# Design review: a minibinder for the protocatechuate 3,4-dioxygenase alpha subunit

The target is the alpha subunit of protocatechuate 3,4-dioxygenase from Streptomyces.

Target sequence: MRQPTPAQTIGPFYGHALPFAGGEAMAPPGHPGTLTLHGHVYDGDGEPVTDALLEFWQPGPDGSRTGKPGSLARNGVDFTGFGRVPTDGSGHWTLRTLAPGGVPYLCVAVFARGLPNHLFTRVYLAEAPDPLLDSLEPELRRTLVAAPDPAVRGHRFDIHLQGPHETVFLEFH

Starting binder: FLEKLDKETAKKVKKYITDKEFKKLYKFVKDNPDDPDAFFRLIMFFRGKVSEKSLDKVQQALDKIFFQ

This is the structural model for those sequences.
């Protein structure tokens, strides 16, 4: 029964999580608090990474994830605290969400061809009192804080996998 | 947890449910449901222990347990 089509058995992403319909839409359509978070993923040479996948996790606006529809469900009316978006042919990605409550950031996982393990980081929607940000030198701190983008009612956040502007990545071991 | 997984995936993760680190992380998520780092740490416990396809299924199961 699970015989994949030739297109589904081709490509380096079978060991990675796959995009799903609505993965970019954590906020329900028409919600007045909707923010657009977007940006590019760049490699160490400053080239766009067009085959990256990003996962986002956050509490809801009330600071809670308890009692809300889960990560992959999209019913058109509820906020969900999980998003999954691929980069496009220019290395660009887009996410629609609501500002998290209780913490000033979203958790981010980055998957890309050529990464032996996915990378963890955070995107802060604005600079805020926070133990991680406070522990970082200003240049490193800036790699985690999204820039306001009023043209889209939201924020721009670029991820640099390596190089002089490398985003701060978290280690859990 | 195992009951939220298909049989194939459940067999692959069954030996880890008695692991001390798994139990610690599972309890940490249970006690801190609004901490996004807690959930990520629990998911990452399985990184390198199961295939990436199985990890996606584990993530889906744990999401249903803690956030449904």
């Amino acid at each position: 029964m699970r015989q994949p089509t030739p297109a589904q058995t081709i490509g380096p992403f079978y060991g990675h999580a796959l995009p799903f319909a609505g993965g970019e839409a954590m906020a329900p359509p028409g919600h007045p608090g909707t923010l657009t978070l977007h940006g590019h993923v760049y490699d160490g040479d400053g080239e766009p990474v067009t085959d990256a996948l990003l996962e986002f996790w956050q509490p809801g606006p009330d600071g809670s994830r308890t009692g809300k529809p889960g990560s992959l469900a999209r019913n058109g009316v509820d906020f969900t605290g999980f998003g999954r978006v691929p980069t496009d042919g220019s290395g660009h990605w887009t996410l629609r969400t609501l500002a998290p409550g209780g913490v000033p950031y979203l958790c981010v996982a980055v998957f890309a061809r050529g990464l032996p393990n996915h990378l963890f980081t955070r995107v802060y929607l604005a600079e805020a009192p926070d133990p991680l940000l406070d522990s970082l030198e200003p240049e490193l701190r800036r790699t985690l804080v999204a820039a306001p983008d009023p043209a889209v009612r939201g924020h721009r956040f670029d991820i640099h996998l390596q190089g002089p502007h490398e985003t701060v990545f978290l280690e859990f071991h | 947890f195992l009951e939220k997984l298909d049989k194939e995936t459940a067999k692959k993760v069954k030996k880890y449910i008695t692991d001390k680190e798994f139990k610690k992380l599972y309890k940490f998520v249970k006690d801190n449901p609004d901490d996004p780092d807690a959930f990520f740490r629990l998911i990452m416990f399985f990184r390198g222990k199961v295939s990436e396809k199985s990890l996606d299924k584990v993530q889906q199961a744990l999401d249903k347990i803690f956030f449904q």

All structures and outcomes here are computed predictions of the binding interface, and none has been measured.

## Step 1: Leucine in place of Glu52

The binder's Glu52, in helix 4, only grazes target His16. Scored against its parent, the starting design, the leucine variant is predicted to bind better.

Leu52 lies along the target loop of Gly15, His16, Ala17 and Leu18. This largely nonpolar stretch probably suits a hydrocarbon side chain better than a carboxylate, which is costly to take out of water. The variant becomes the parent.

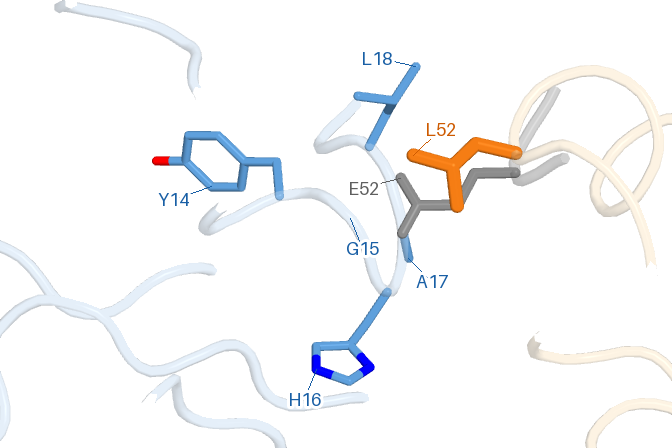
Leucine in place of Glu52 beside target Tyr14 to Leu18, with the old binder laid onto the new pose; the old side chain is gray, the new one orange and the target's residues blue. Throughout, dashed lines are the polar contacts of just the one model drawn; the description keeps to bonds found in a majority of the models.

## Step 2: Methionine in place of Phe40

In binder helix 3, Phe40 rests against target Trp57, Cys107, Val108, Ala109, Phe120 and Phe172. The predicted verdict on methionine here is improved binding.

Met40 gives up Val108 and Ala109 but keeps the rest, while binder Pro36 trades target Tyr105 for Trp57 and Gln58. A flexible nonpolar chain may fit this aromatic patch more comfortably than a rigid ring. The swap is carried forward.

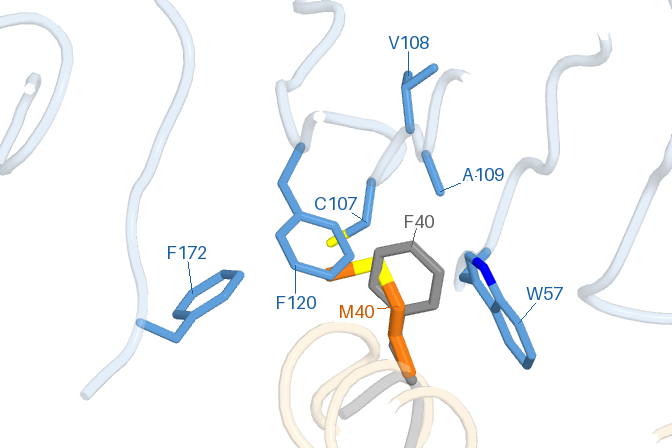
Methionine in place of Phe40, with target Trp57, Cys107, Val108, Ala109, Phe120 and Phe172.

## Step 3: Arginine in place of Met44

Met44, a turn further along the binder's helix 3, contacts target Phe111, His118 and Phe120. Following the swap to arginine, modelled binding is reduced.

Arg44 still reaches His118 and Phe120, but loses Phe111 and forms no salt bridge. The likely cost is an unpaired charge on a mostly hydrophobic surface. Met44 stays.

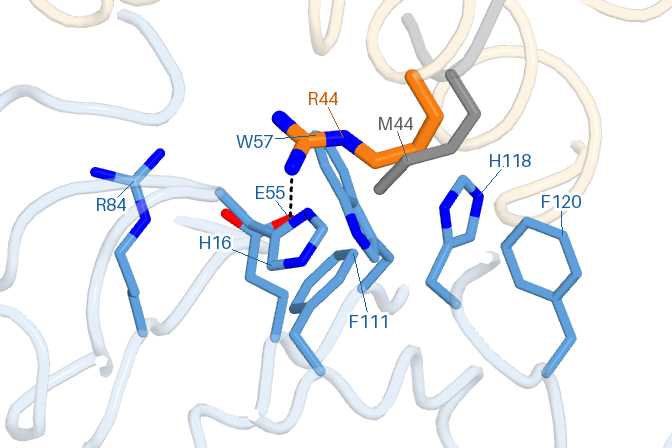
Arginine in place of Met44, with target residues including Phe111, His118 and Phe120.

## Step 4: Tyrosine in place of Gln59

From helix 4, binder Gln59 touches target Trp57 and hydrogen-bonds to Ser71. With tyrosine in its place, predicted binding goes down.

Tyr59 hydrogen-bonds to Trp57 and leans on Ser71 and Phe82, but the bond to Ser71 is gone. The bulky ring may fit less well than the slender amide. The parent is unchanged.

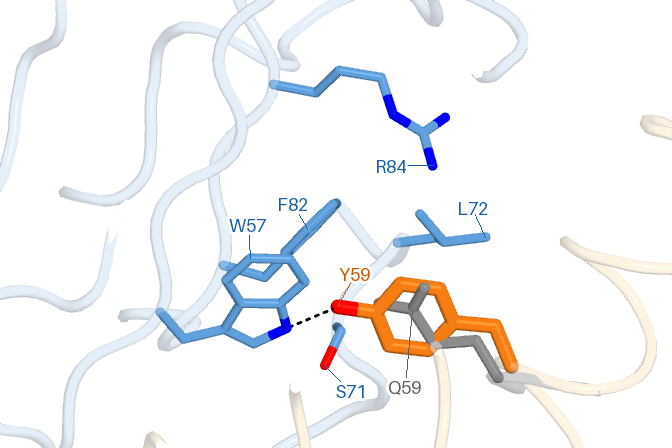
Tyrosine in place of Gln59, with target Trp57, Ser71, Leu72, Phe82 and Arg84.

## Step 5: Alanine in place of Asp34

Asp34, in a binder loop, sits against target Gly63 and Ser64 and hydrogen-bonds to Ser64 and the Arg65 backbone. Applied to the parent, alanine is predicted to disfavor binding.

Ala34 merely brushes target Pro59, Gly63 and Arg65. A methyl group cannot accept hydrogen bonds, so the binder probably loses an anchor on this loop. Asp34 is retained.

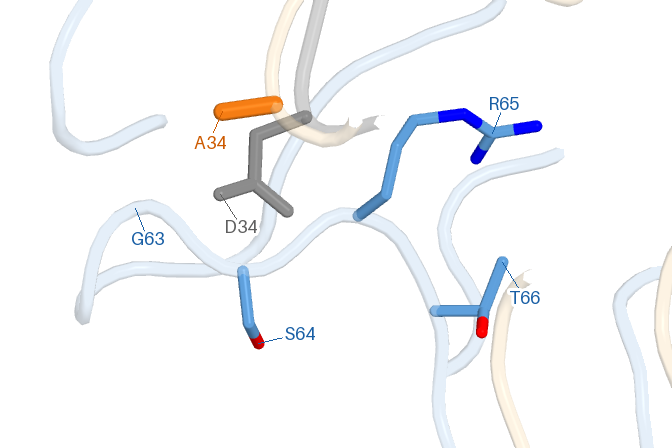
Alanine in place of Asp34, with target Gly63, Ser64, Arg65 and Thr66.

## Step 6: Proline in place of Phe67

Near the end of helix 4, binder Phe67 contacts target Arg65 and Thr66, and its backbone hydrogen-bonds to the backbones of Gly67 and Lys68. The proline variant's computed binding is judged worse than the parent's.

Pro67 only skims target Arg65 and Gly67, and the backbone pairing disappears. Proline has no amide hydrogen and restricts the chain's shape, which plausibly explains the loss. The swap is dropped.

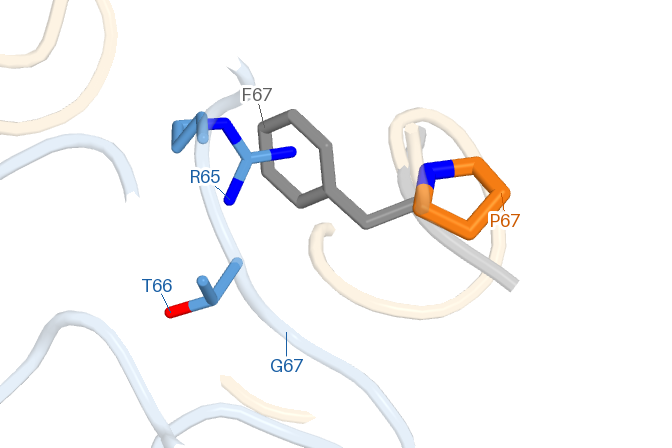
Proline in place of Phe67, with target Arg65, Thr66 and Gly67.

## Step 7: Leucine in place of Phe39, glutamine in place of Leu52

The binder's Phe39, in helix 3, touches target Trp57, while its Leu52 covers Gly15, His16 and Ala17. The verdict on the pair is that predicted binding worsens.

Leu39 keeps Trp57, whereas Gln52 holds only His16. Lost nonpolar contact at position 52 would agree with step 1, but the swaps come together and neither can be blamed alone. Neither is kept.

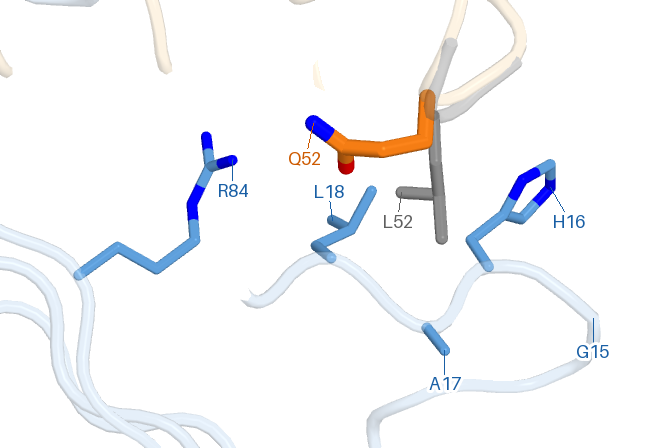
Glutamine in place of Leu52, with target Gly15 to Leu18 and Arg84.

## Step 8: Valine in place of Ile17

Ile17, in binder helix 1, has no consistent contact with the target. After the swap to valine, modelled binding is essentially unaltered.

Val17 is equally uninvolved, so trimming one carbon probably leaves the interface undisturbed. The parent keeps Ile17.

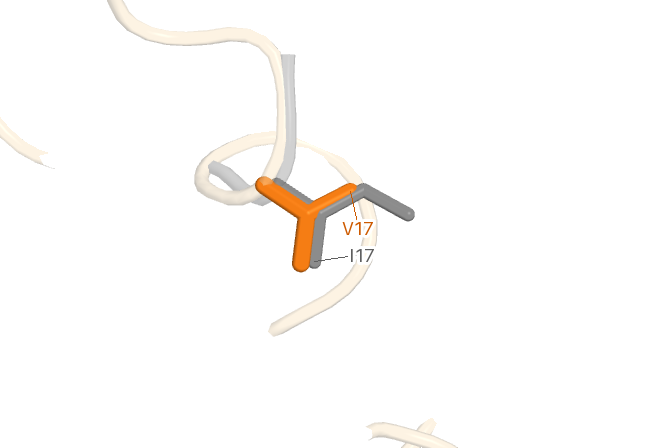
Valine in place of Ile17, with no target residue near enough to draw.

## Step 9: Histidine in place of Gln59

This step returns to binder Gln59, which touches target Trp57 and hydrogen-bonds to Ser71. With histidine there, computed binding falls.

His59 preserves both interactions and adds target Leu72 and Phe82, although binder Asp34 slips off target Gly63. The contacts do not readily explain the result. Taken with step 4, it suggests that glutamine's flexibility suits this site better than a ring. Gln59 stays.

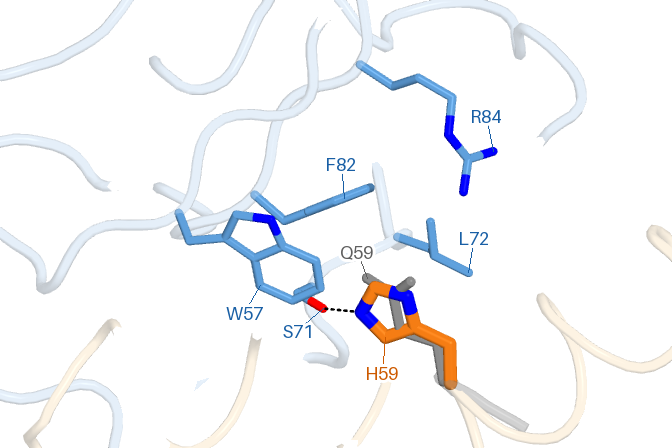
Histidine in place of Gln59, with target Trp57, Ser71, Leu72, Phe82 and Arg84.

## Step 10: Glutamate in place of Asp37

Asp37, in binder helix 3, forms a salt bridge with target Arg122 and touches Cys107 and Phe172. Applied to the parent, glutamate is predicted to favor binding.

Glu37 keeps the salt bridge and Phe172, though not Cys107. The contacts show no obvious gain here, but the extra methylene may let the carboxylate meet Arg122 with less strain. This variant becomes the parent.

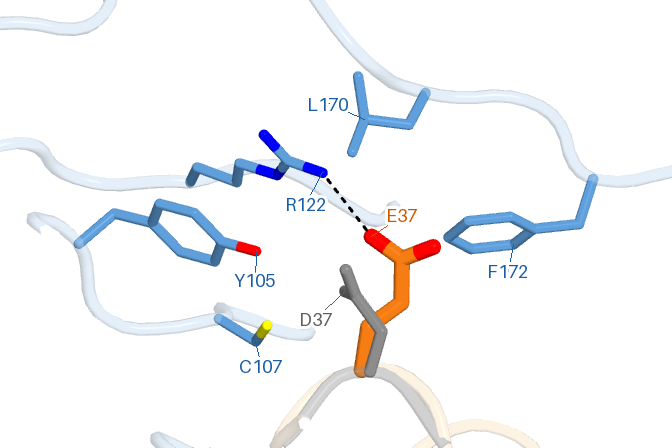
Glutamate in place of Asp37, with target Tyr105, Cys107, Arg122, Leu170 and Phe172.

## Step 11: Arginine in place of Leu55, threonine in place of Phe67

Both positions lie in binder helix 4. Leu55 scarcely reaches target His16, while Phe67 rests on Arg65 and pairs its backbone with that of Gly67. Scored against the parent, the double variant is predicted to bind better.

Arg55 forms a salt bridge with target Glu55, taking over from binder Arg47, although it also comes near the like-charged target Arg84. Thr67 hydrogen-bonds to target Arg65, pairs its backbone with Gly67 and Lys68, and touches Lys68. The backbone of binder Pro33 also gains a hydrogen bond to Arg65. Either swap could account for the gain, and both are carried forward.

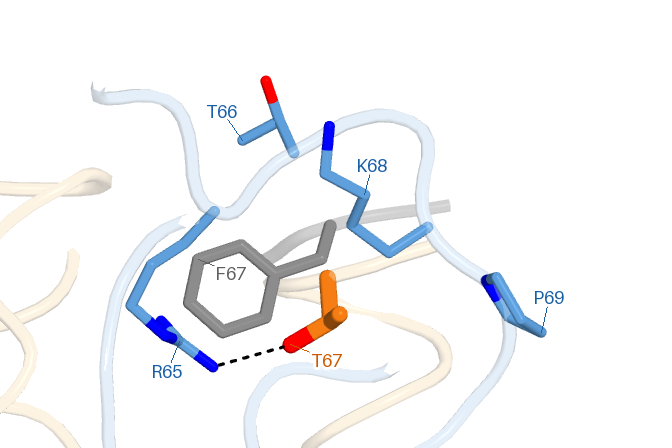
Threonine in place of Phe67, with target Arg65, Thr66, Lys68 and Pro69.

## Step 12: Glutamate in place of Arg55

Binder Arg55 pairs with target Glu55 and lies close to target Arg84. The predicted verdict on reversing its charge is worsened binding.

The new glutamate only brushes target Gly15, His16 and Ala17. Binder Arg47 resumes the salt bridge with target Glu55, but approaches Arg84 and leaves His16, Asn117 and His118. An acid is probably unwelcome near the target's own carboxylate. Arg55 stays.

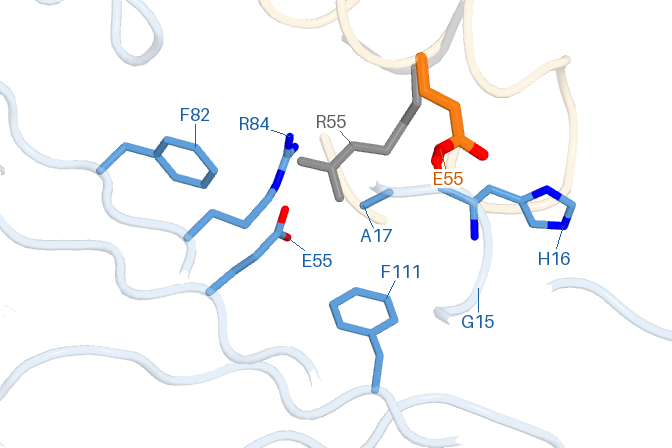
Glutamate in place of Arg55, with target residues including Gly15 to Ala17, Glu55 and Arg84.

## Step 13: Aspartate in place of Glu37

In the current parent, binder Glu37 touches target Cys107 and Phe172 and forms a salt bridge with Arg122. Following the return to aspartate, predicted binding is reduced.

Asp37 makes only faint contact with Cys107 and Phe172, and the bridge is lost. Aspartate does make that bridge in earlier designs, so its reach is probably marginal, in keeping with step 10. Glu37 is retained.

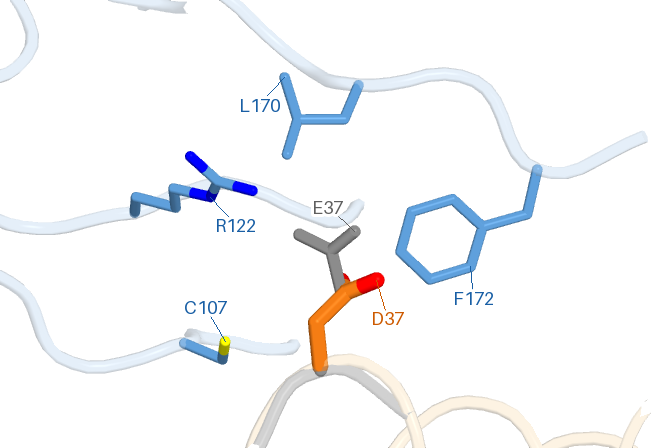
Aspartate in place of Glu37, with target Cys107, Arg122, Leu170 and Phe172.

## Step 14: Tryptophan in place of Phe66

Phe66, in binder helix 4, has only glancing contact with target Thr66. With tryptophan there, modelled binding goes down.

Trp66 engages Thr66 no better, and hydrogen bonds vanish elsewhere, between binder Pro33 and target Arg65 and between binder Asp63 and target Ser71. The larger ring may act indirectly, nudging the binder out of register with this target loop. The swap is dropped.

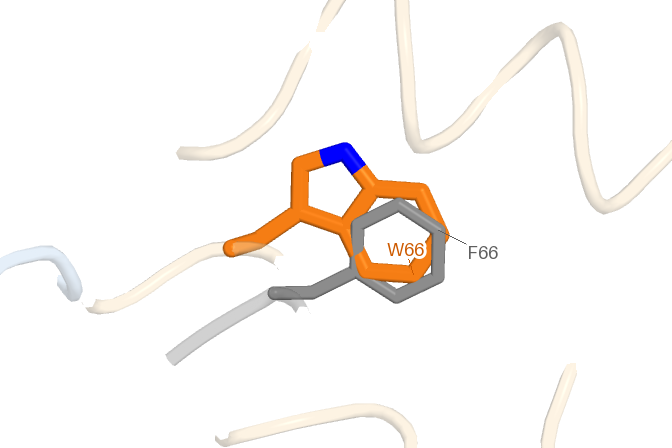
Tryptophan in place of Phe66, with no target residue near enough to draw.

## Step 15: Methionine in place of Pro33

Pro33, in the binder loop before helix 3, hydrogen-bonds through its backbone to target Arg65. Applied to the parent, methionine is predicted to disfavor binding strongly.

The variant cannot be placed reliably on the target, so its contacts are unknown. Proline may help hold this loop in a shape that presents its backbone and the neighboring Asp34. The parent stands.

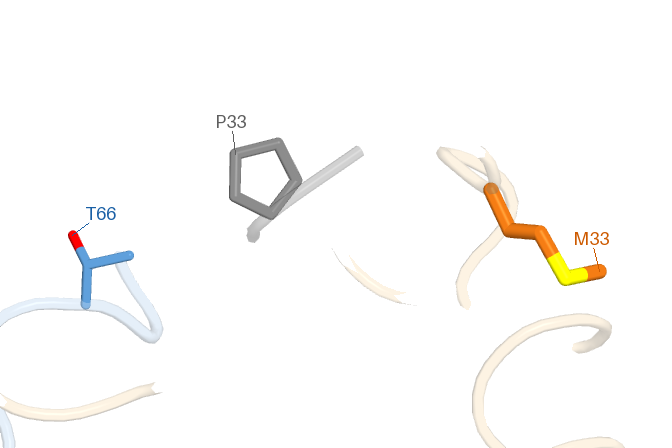
Methionine in place of Pro33 near target Thr66, with the variant laid onto the parent's pose.

## Step 16: Tyrosine in place of Arg55

Binder Arg55 bridges to target Glu55, with target Arg84 close by. Scored against the parent, the tyrosine variant is judged about equivalent in predicted binding.

Tyr55 rests on target Ala17. Binder Arg47 again picks up target Glu55 while releasing Asn117 and His118, and binder Gln59 gains a hydrogen bond to target Arg84. A positive charge at position 55 therefore seems dispensable. Arg47 shifts similarly in step 12, which points to the acid as the likely problem there. The parent keeps Arg55.

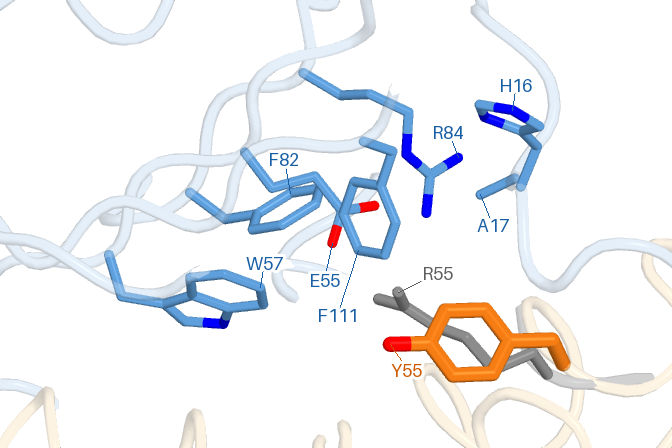
Tyrosine in place of Arg55, with target residues including Ala17, Glu55 and Arg84.

## Step 17: Glutamate in place of Pro33, lysine in place of Arg41

Binder Pro33 makes a backbone hydrogen bond to target Arg65, and Arg41, in binder helix 3, lies against target Phe172. The computed verdict on this pair is weaker binding.

Glu33 keeps the backbone bond, showing that it does not require proline. Lys41 hardly reaches Phe172, and binder Arg47 no longer rests against target His16. A looser loop or the loss of arginine's flat guanidinium beside an aromatic ring could be responsible, and this step cannot separate them. Neither swap is kept.

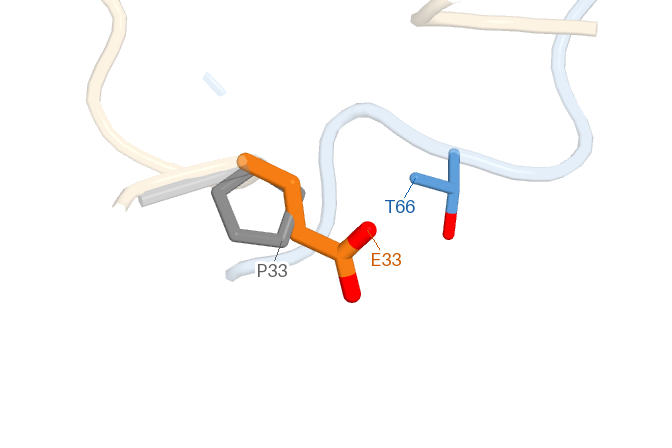
Glutamate in place of Pro33, with target Thr66.

## Step 18: Proline in place of Gln68

Gln68, the binder's C-terminal residue, sits against target Pro69 and Gly70. Following the swap to proline, predicted binding is sharply reduced.

Pro68 contacts target Thr66 instead, and binder Thr67 loses its backbone bond to target Gly67. Farther away, binder Arg47 and Leu52 both lose target His16. Proline probably redirects the tail and unsettles the wider pose. Gln68 stays.

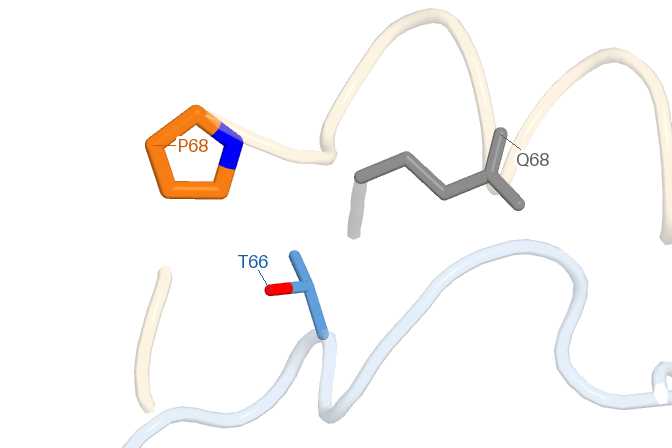
Proline in place of Gln68 near target Thr66, with the old binder laid onto the new pose.

## The resulting design

The best design is the one from step 11, carrying Glu37, Met40, Leu52, Arg55 and Thr67. It is predicted to bind far better than the starting design, and its interface is modelled with confidence.

Final binder: FLEKLDKETAKKVKKYITDKEFKKLYKFVKDNPDDPEAFMRLIMFFRGKVSLKSRDKVQQALDKIFTQ

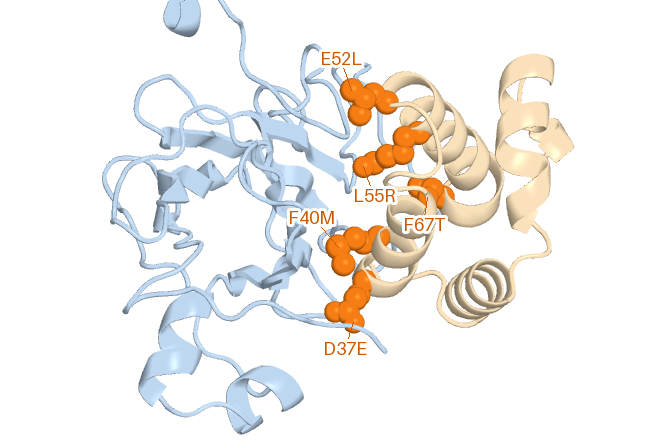
The whole final complex, with the target pale blue, the binder pale orange and the side chains that differ from the start as orange spheres.

## What this target wants from a binder

The predictions favor nonpolar side chains over the target's Trp57, Cys107, Phe111 and Phe120. Binder Pro36, Met40 and Met44 cover this patch, with methionine preferred to phenylalanine at 40 and to arginine at 44. At its edge, binder position 37 does best with an acid long enough to reach target Arg122 comfortably.

Along the target's Gly15 to Leu18 loop, the predictions favor leucine at binder position 52. Nearby, binder Arg47 hydrogen-bonds to target His16, Asn117 and His118, though it is never swapped. Binder position 55 accepts arginine or tyrosine, while glutamate is disfavored.

The target's long loop from Gly63 to Leu72 appears to want hydrogen-bond partners. The binder supplies Asp34 for Ser64 and the Arg65 backbone, Gln59 and Asp63 for Ser71, and the backbone of position 67 for Gly67 and Lys68. Threonine fits at 67, although its benefit is never isolated.

The predictions argue against rings at binder position 59, alanine at 34, tryptophan at 66 and proline at 67. The largest predicted losses come from methionine in place of Pro33 and proline in place of Gln68, which suggests preserving the binder's backbone shape wherever it meets that long loop.